# A helical minibinder against Malassezia Peroxin-7

The binder covered a surface of Malassezia Peroxin-7 made mostly of loops, with a few strand residues among them. Tyrosine, phenylalanine, tryptophan and methionine side chains offered nonpolar surface there, interspersed with acidic and basic groups.

Target sequence: MMSVGGEVLSLDWNKYRPMTLATGSTDRAVKVWDMRKSAGGMAAAAPVTESTVLVGHQYAVRGLAWSTHQPSILASASYDMSVRIWNVDDAPPSHQVSVLNTPRMVYPMHKEFVVGVAWSLFEPGLLASTSWDTETHVWPAAA

Starting binder, 64 residues: MPGDRRQRRRIRRELLRIFREWLRRYSLREALRRLRKLIREIFGPNPEAARVLDEIEREYRRAR

Co-folded model of the target and the binder:
């Protein structure tokens, strides 16, 4: 059982790192969970704490996508009309929860709430992001 | 703090546009219900949510 601040609006499992999950919430935080490390065992009922918090979105986080080509790269989309690109491995080590406040990139060009992100399977680093007015932007988010 | 003043104005403008679109399709009561839900989702349990809702309702009344 995971405890998050506010309502969870989005989640995505890491494609390379078993049992690693990202969640996006109405509390404006993106949280990364390592179920193997946090659980300490097989019991799903045991409390799980996040390993990393990604801070900086100004409003709730609505969309998330782990990169298809780079295991540590995560895109987050928010009602603040921006997409943020994070390398979660940039987080400083901590005995408790690591906090990362420096994204690799901030994409501010959407004019409406950003609600979806998806990485290209075929072109490394290419991201599609869509806003509530159904505009879709395709742009190079990571190398 | 929820964000800077410029971002707040952008959010408010977009919410008003959405509310006006909903009023063309739904009753006032239903449009307000949808607006309250959206504002709570955007702002979370932040007291700013109530203020933003009040501002949008006032703006709608002035625009009649």

All structures and binding outcomes described here were computed, and none was measured. Each variant was made from the best design so far, called the template, and compared with it. Substitutions always refer to the binder.

## The helices over the aromatic patch

The first variant, Ile18Gln, replaced a helix 1 residue that lay against the target's Phe113 and Trp132. The substitution was predicted to be harmless, and the template stayed as it was. Gln18 touched only Trp132, which the binder's Glu14 now also reached. A fully nonpolar side chain was apparently not essential here.

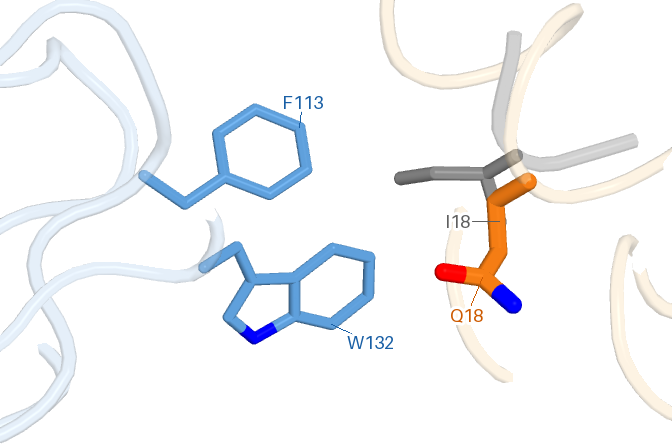
Ile18Gln beside the target's Phe113 and Trp132, with the old side chain in gray, the new one in orange and target residues in blue. In every panel, a dashed line is a polar contact in that particular model; only those that persist from model to model count as bonds in the text.

Glu41Pro altered helix 2, where the glutamate packed against the target's Leu9 and Tyr79, hydrogen-bonded to Tyr79 and formed a salt bridge with Arg62. Predicted binding was weaker, and the variant could not be placed reliably on the target. Proline cannot supply those polar interactions, and it may also have distorted the helix.

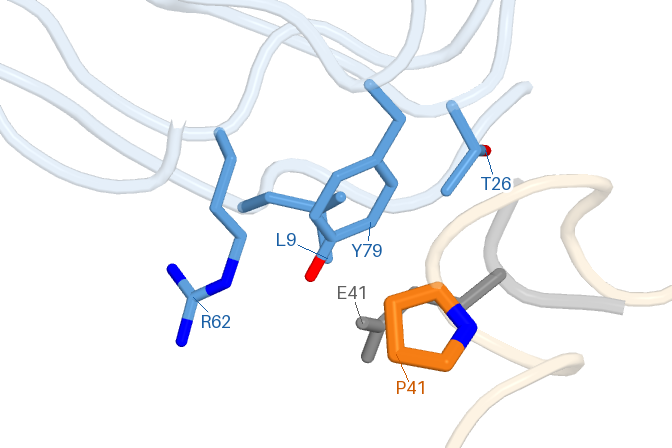
Glu41Pro with the target's Leu9, Thr26, Arg62 and Tyr79.

On the same helix, Leu38Tyr replaced a side chain resting on the target's Tyr79 and Trp132. This variant was inferior by the score and gave no dependable model of the complex. A space that suited leucine may have been unable to accommodate a larger, rigid ring with a polar tip.

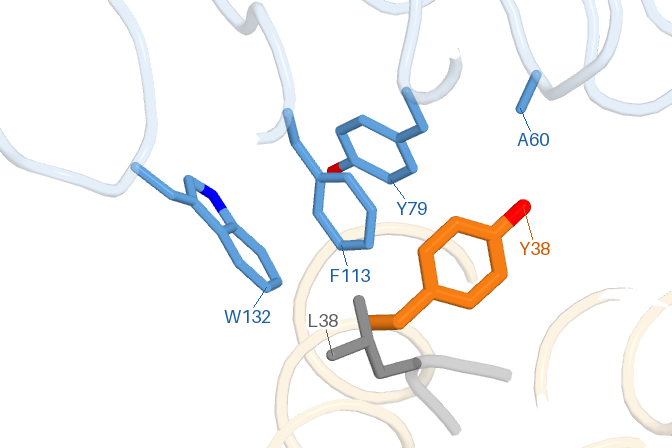
Leu38Tyr with the target's Ala60, Tyr79, Phe113 and Trp132.

Gln7Gly removed a helix 1 side chain that contacted the target's Gln58, Tyr59 and Asp80 and hydrogen-bonded to the Asp80 backbone. Predicted binding was about the same, and the template was retained. Gly7 only grazed Tyr59, and the binder's Glu14 lost contact with Phe113. Despite its hydrogen bond, the glutamine seemed to contribute little overall.

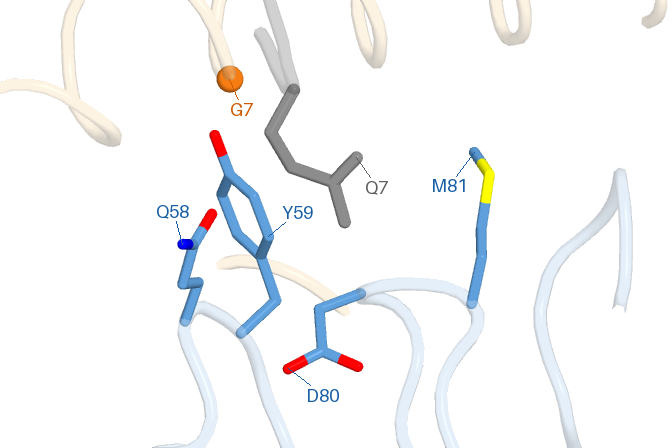
Gln7Gly with the target's Gln58, Tyr59, Asp80 and Met81.

One helical turn along, Arg10Tyr exchanged an arginine that leaned on the target's Met81. The substitution was predicted to be harmful, leaving the binding position uncertain. Tyrosine lacks arginine's charge and flexibility, either of which could have mattered near the acidic Asp80 and Glu112 of the target.

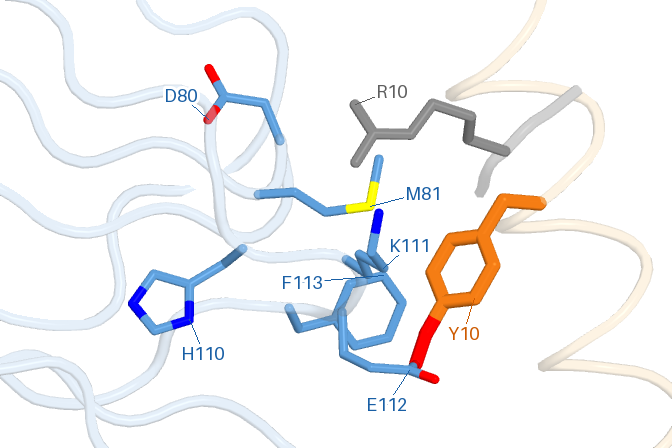
Arg10Tyr with the target's Asp80, Met81, His110, Lys111, Glu112 and Phe113.

Ile42Phe changed a helix 2 residue that nestled against the target's Tyr59, Tyr79 and Phe113 and made a backbone-to-backbone hydrogen bond with Ala60. Predicted binding weakened, and no convincing arrangement of the two proteins emerged. Although phenylalanine is also hydrophobic, its ring was probably too bulky for a site already lined with aromatic groups.

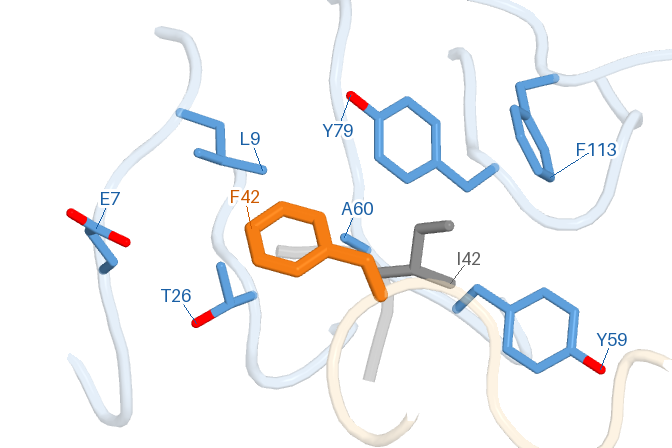
Ile42Phe with the target's Glu7, Leu9, Thr26, Tyr59, Ala60, Tyr79 and Phe113.

## Helix 1 and its neighboring contacts

Pro2Ile lay at the start of helix 1, where the proline had no consistent contact with the target. The variant was equivalent by the score and was not carried forward. Ile2 packed against the target's Arg28, but such a peripheral contact probably buried too little surface to matter.

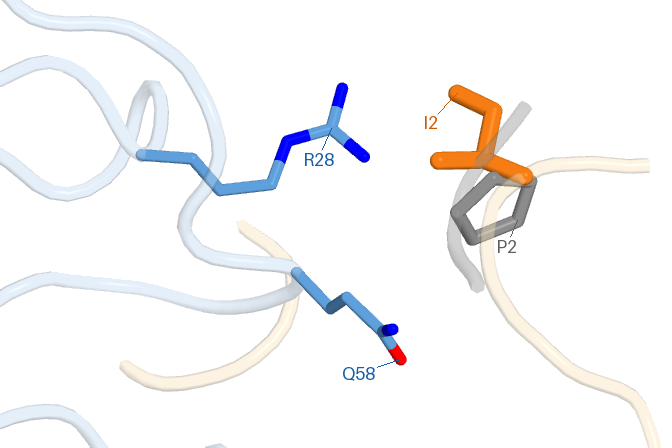
Pro2Ile with the target's Arg28 and Gln58.

Arg10Phe again replaced the arginine lying on the target's Met81. Predicted binding was weaker, with no trustworthy placement of the binder. Since phenylalanine and tyrosine fared alike, the hydroxyl group was unlikely to be the cause. The ring itself or the loss of arginine was a better explanation.

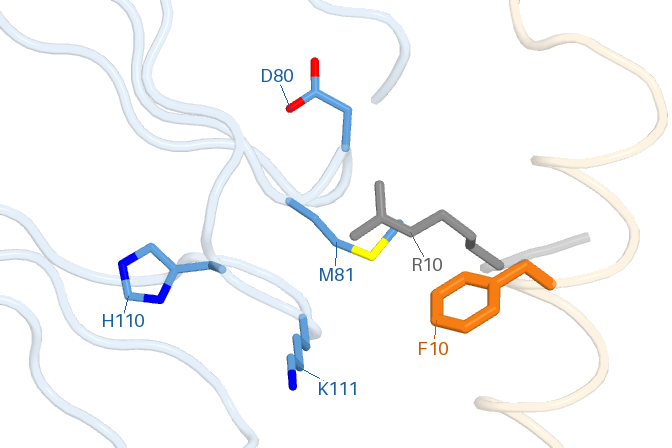
Arg10Phe with the target's Asp80, Met81, His110 and Lys111.

Glu14Val replaced a glutamate that packed against the target's Glu112 and Phe113, with its negative charge close to that of Glu112. Predicted binding was much stronger, and this variant became the template. Val14 kept both packing partners and added Met81, which the binder's Ile11 now touched as well. The substitution probably relieved the repulsion between the two glutamates while supplying a compact nonpolar group suited to methionine and phenylalanine.

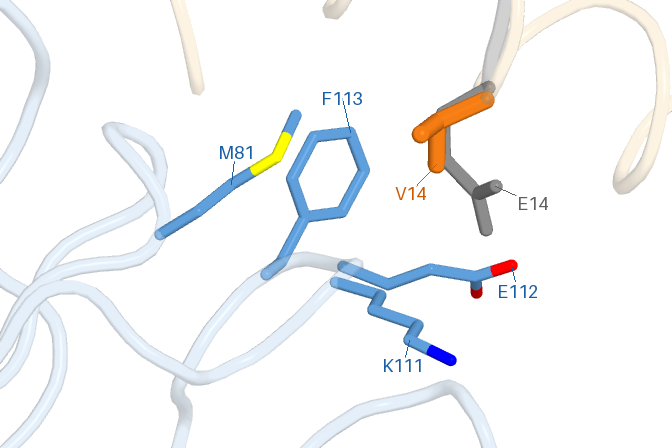
Glu14Val with the target's Met81, Lys111, Glu112 and Phe113.

The next variant combined Gln7Leu with Phe43Met. In the template, Gln7 touched the target's Tyr59 and hydrogen-bonded to the Asp80 backbone, while Phe43, on helix 2, also lay against Tyr59. The pair was superior by the score, and both substitutions entered the template.

Leu7 packed against Gln58, Tyr59 and Asp80. Met43 stayed on Tyr59 and gained a backbone hydrogen bond with the target's Arg28. Glu48, on the binder's helix 3, now formed a salt bridge with Arg28 and both packed against and hydrogen-bonded to Tyr59, although Val14 lost contact with Met81. A closer fit around Tyr59 may have explained the gain, but neither substitution was tested alone, so neither could be given the credit.

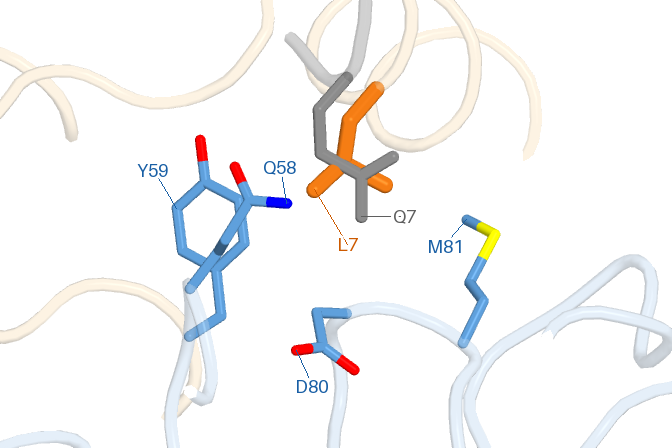
Gln7Leu with the target's Gln58, Tyr59, Asp80 and Met81.

## Helix 2 and the edges of the interface

Glu41Ala shortened the glutamate that paired with the target's Arg62, hydrogen-bonded to Tyr79 and packed against Leu9 and Tyr79. The change was predicted to be harmful. Ala41 only brushed Leu9, Thr26, Ala60 and Tyr79, and the polar interactions were gone. Because alanine suits a helix well, this suggested that the glutamate side chain itself mattered, and that backbone distortion was not needed to explain the proline result.

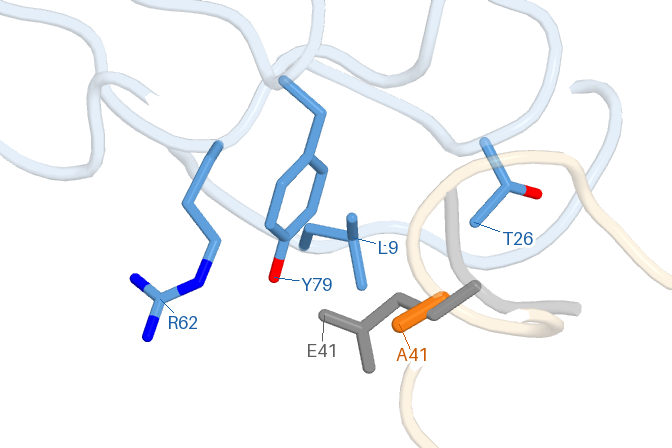
Glu41Ala with the target's Leu9, Thr26, Arg62 and Tyr79.

In the loop after helix 2, Asn46Asp altered a residue in only faint contact with the target's Arg28. Predicted binding was essentially unchanged, so the template stood. Asp46 did form a salt bridge with Arg28. An ion pair at the edge of an interface competes with water, however, and this arginine already had a partner in the binder's Glu48.

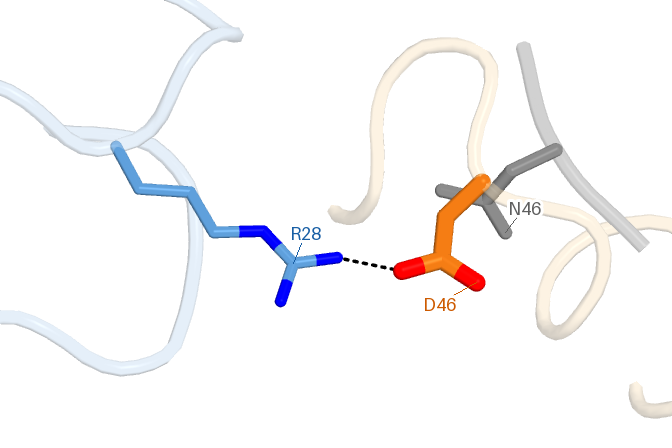
Asn46Asp with the target's Arg28.

Asp4Glu lengthened an acidic side chain early in helix 1 that scarcely reached the target's Gln58. It was predicted to be harmless and was not adopted. Glu4 made the same marginal contact. The backbone hydrogen bond between the binder's Met43 and the target's Arg28 disappeared, suggesting that this bond was dispensable.

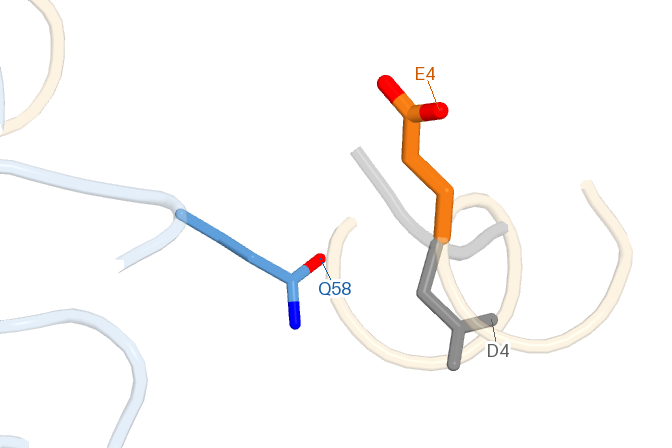
Asp4Glu with the target's Gln58.

Asp4Glu was then paired with Leu38Glu, so the variant changed both the aspartate near the target's Gln58 and the leucine on Tyr79 and Trp132. Predicted binding was weaker. Glu4 still skimmed Gln58, Glu38 hardly touched either ring, and the Met43 hydrogen bond was again absent. Since Asp4Glu alone had been neutral, Leu38Glu was the likely cause: it put a charge where leucine had covered aromatic surface. Together with the tyrosine variant, it suggested a need for a nonpolar side chain of moderate size.

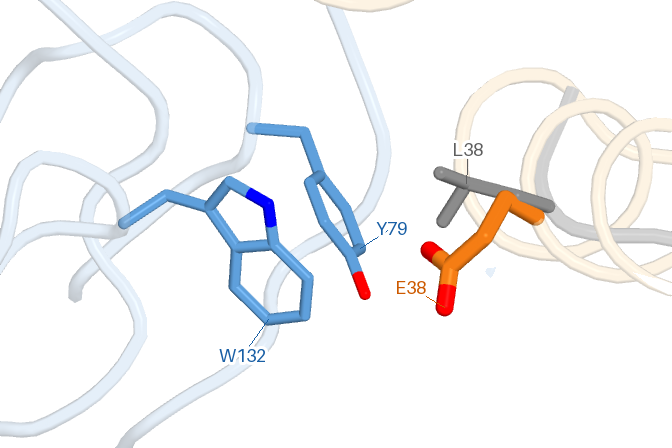
Leu38Glu with the target's Tyr79 and Trp132.

## Contacts along helix 1 and at the loop

Leu7Phe and Leu15Ser were introduced together on helix 1. Leu7 had packed against the target's Gln58, Tyr59 and Asp80, and Leu15 against Phe113. The variant was far inferior by the score, and its position on the target could not be established. The ring at position 7 may have crowded its neighbors, or serine may have removed hydrophobic support for the interface or the binder's fold. The two effects could not be separated.

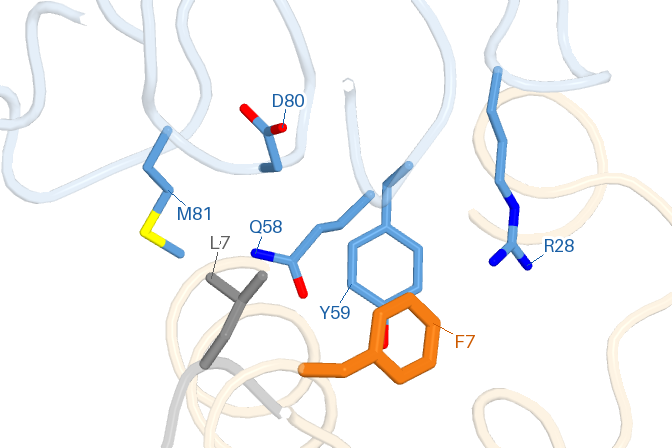
Leu7Phe, with the variant laid onto the earlier design's pose, beside the target's Arg28, Gln58, Tyr59, Asp80 and Met81.

Asn46Gln extended the loop residue that lightly touched the target's Arg28. Predicted binding held level, and the template was kept. Gln46 hydrogen-bonded to Arg28, but as with aspartate, an added polar contact at this edge appeared to be worth little.

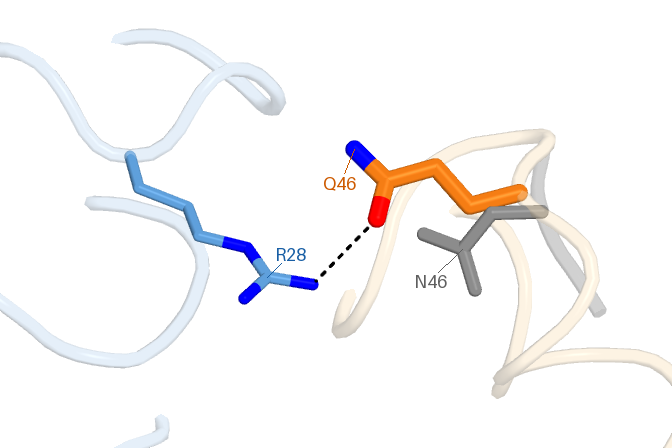
Asn46Gln with the target's Arg28.

Arg10Ile replaced an arginine that, in this template, both packed against the target's Met81 and hydrogen-bonded to the His110 backbone. The substitution was predicted to be harmful. Ile10 preserved the Met81 contact but could not make the hydrogen bond. Aromatic and aliphatic replacements had now both fared worse, implying that the site favored arginine's long reach and charged, hydrogen-bonding tip over nonpolar packing alone.

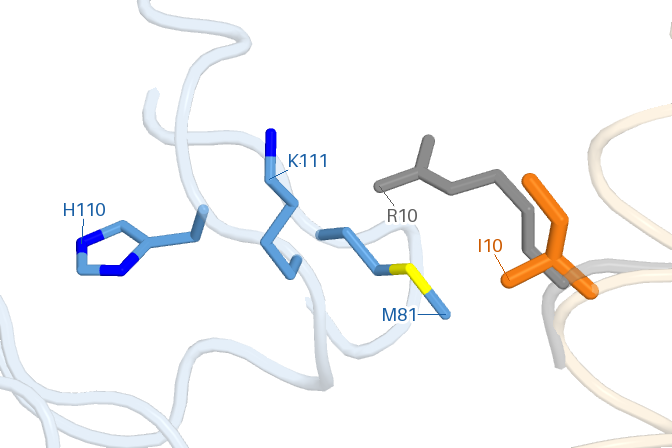
Arg10Ile with the target's Met81, His110 and Lys111.

Ile18Gln was made again, now in a template where the isoleucine touched only the target's Trp132. Predicted binding was stronger, and the variant became the template. Gln18 remained on Trp132, the binder's Val14 also reached that ring, and Arg10 gained a hydrogen bond to the target's Lys111 backbone. The contact at position 18 did not itself explain the gain, which may have come from a small adjustment of helix 1. The same substitution had been neutral earlier, so its value seemed to depend on the rest of the binder.

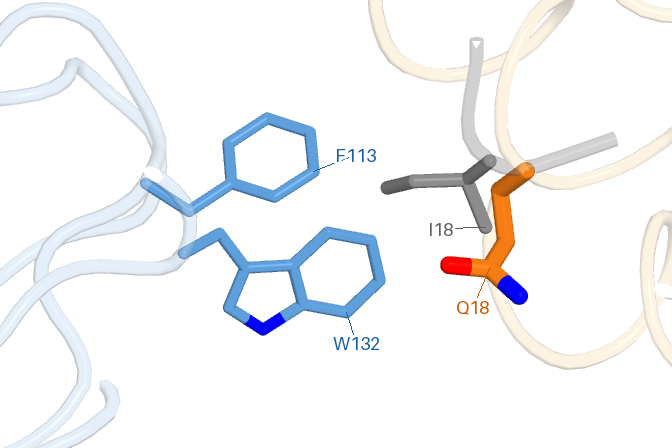
Ile18Gln in the later template, with the target's Phe113 and Trp132.

## The interface as a whole

The best design carried Gln7Leu, Glu14Val, Ile18Gln and Phe43Met. It was far superior to the starting binder by the score, and its interface was predicted with confidence.

Final binder: MPGDRRLRRRIRRVLLRQFREWLRRYSLREALRRLRKLIREIMGPNPEAARVLDEIEREYRRAR

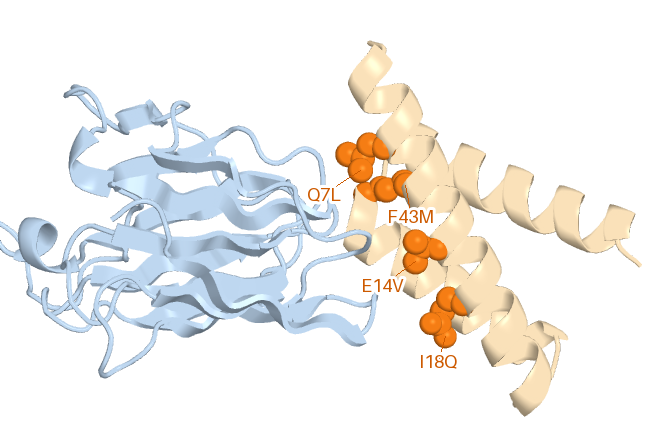
The whole final complex, with the target in pale blue, the binder in pale orange and the side chains that differ from the start as orange spheres.

The predictions favored aliphatic side chains of moderate size over the target's aromatic patch: Val14 against Phe113 and Trp132, Leu38 on Trp132, and Ile42 among Tyr59, Tyr79 and Phe113. Ile11, which was never varied, also covered Tyr59 and Phe113. Leu7 and Met43 were favored as a pair around Tyr59, and glutamine suited position 18 once the other substitutions were present.

Around this core, the predictions favored a glutamate at position 41 to meet the target's Arg62 and Tyr79, and an arginine at position 10 to lie on Met81 and reach the backbone of His110 and Lys111. The binder's Arg17 and Glu48 paired with the target's Glu112 and Arg28, respectively, though neither was tested by substitution.

The predictions argued against a negative charge at position 14 beside the target's Glu112, and probably against one at position 38. They also disfavored aromatic rings at positions 10, 38 and 42, the loss of Arg10 or Glu41, and the combination of Phe7 with Ser15. Extra contacts with the target's Arg28 from positions 2 or 46 brought no predicted benefit.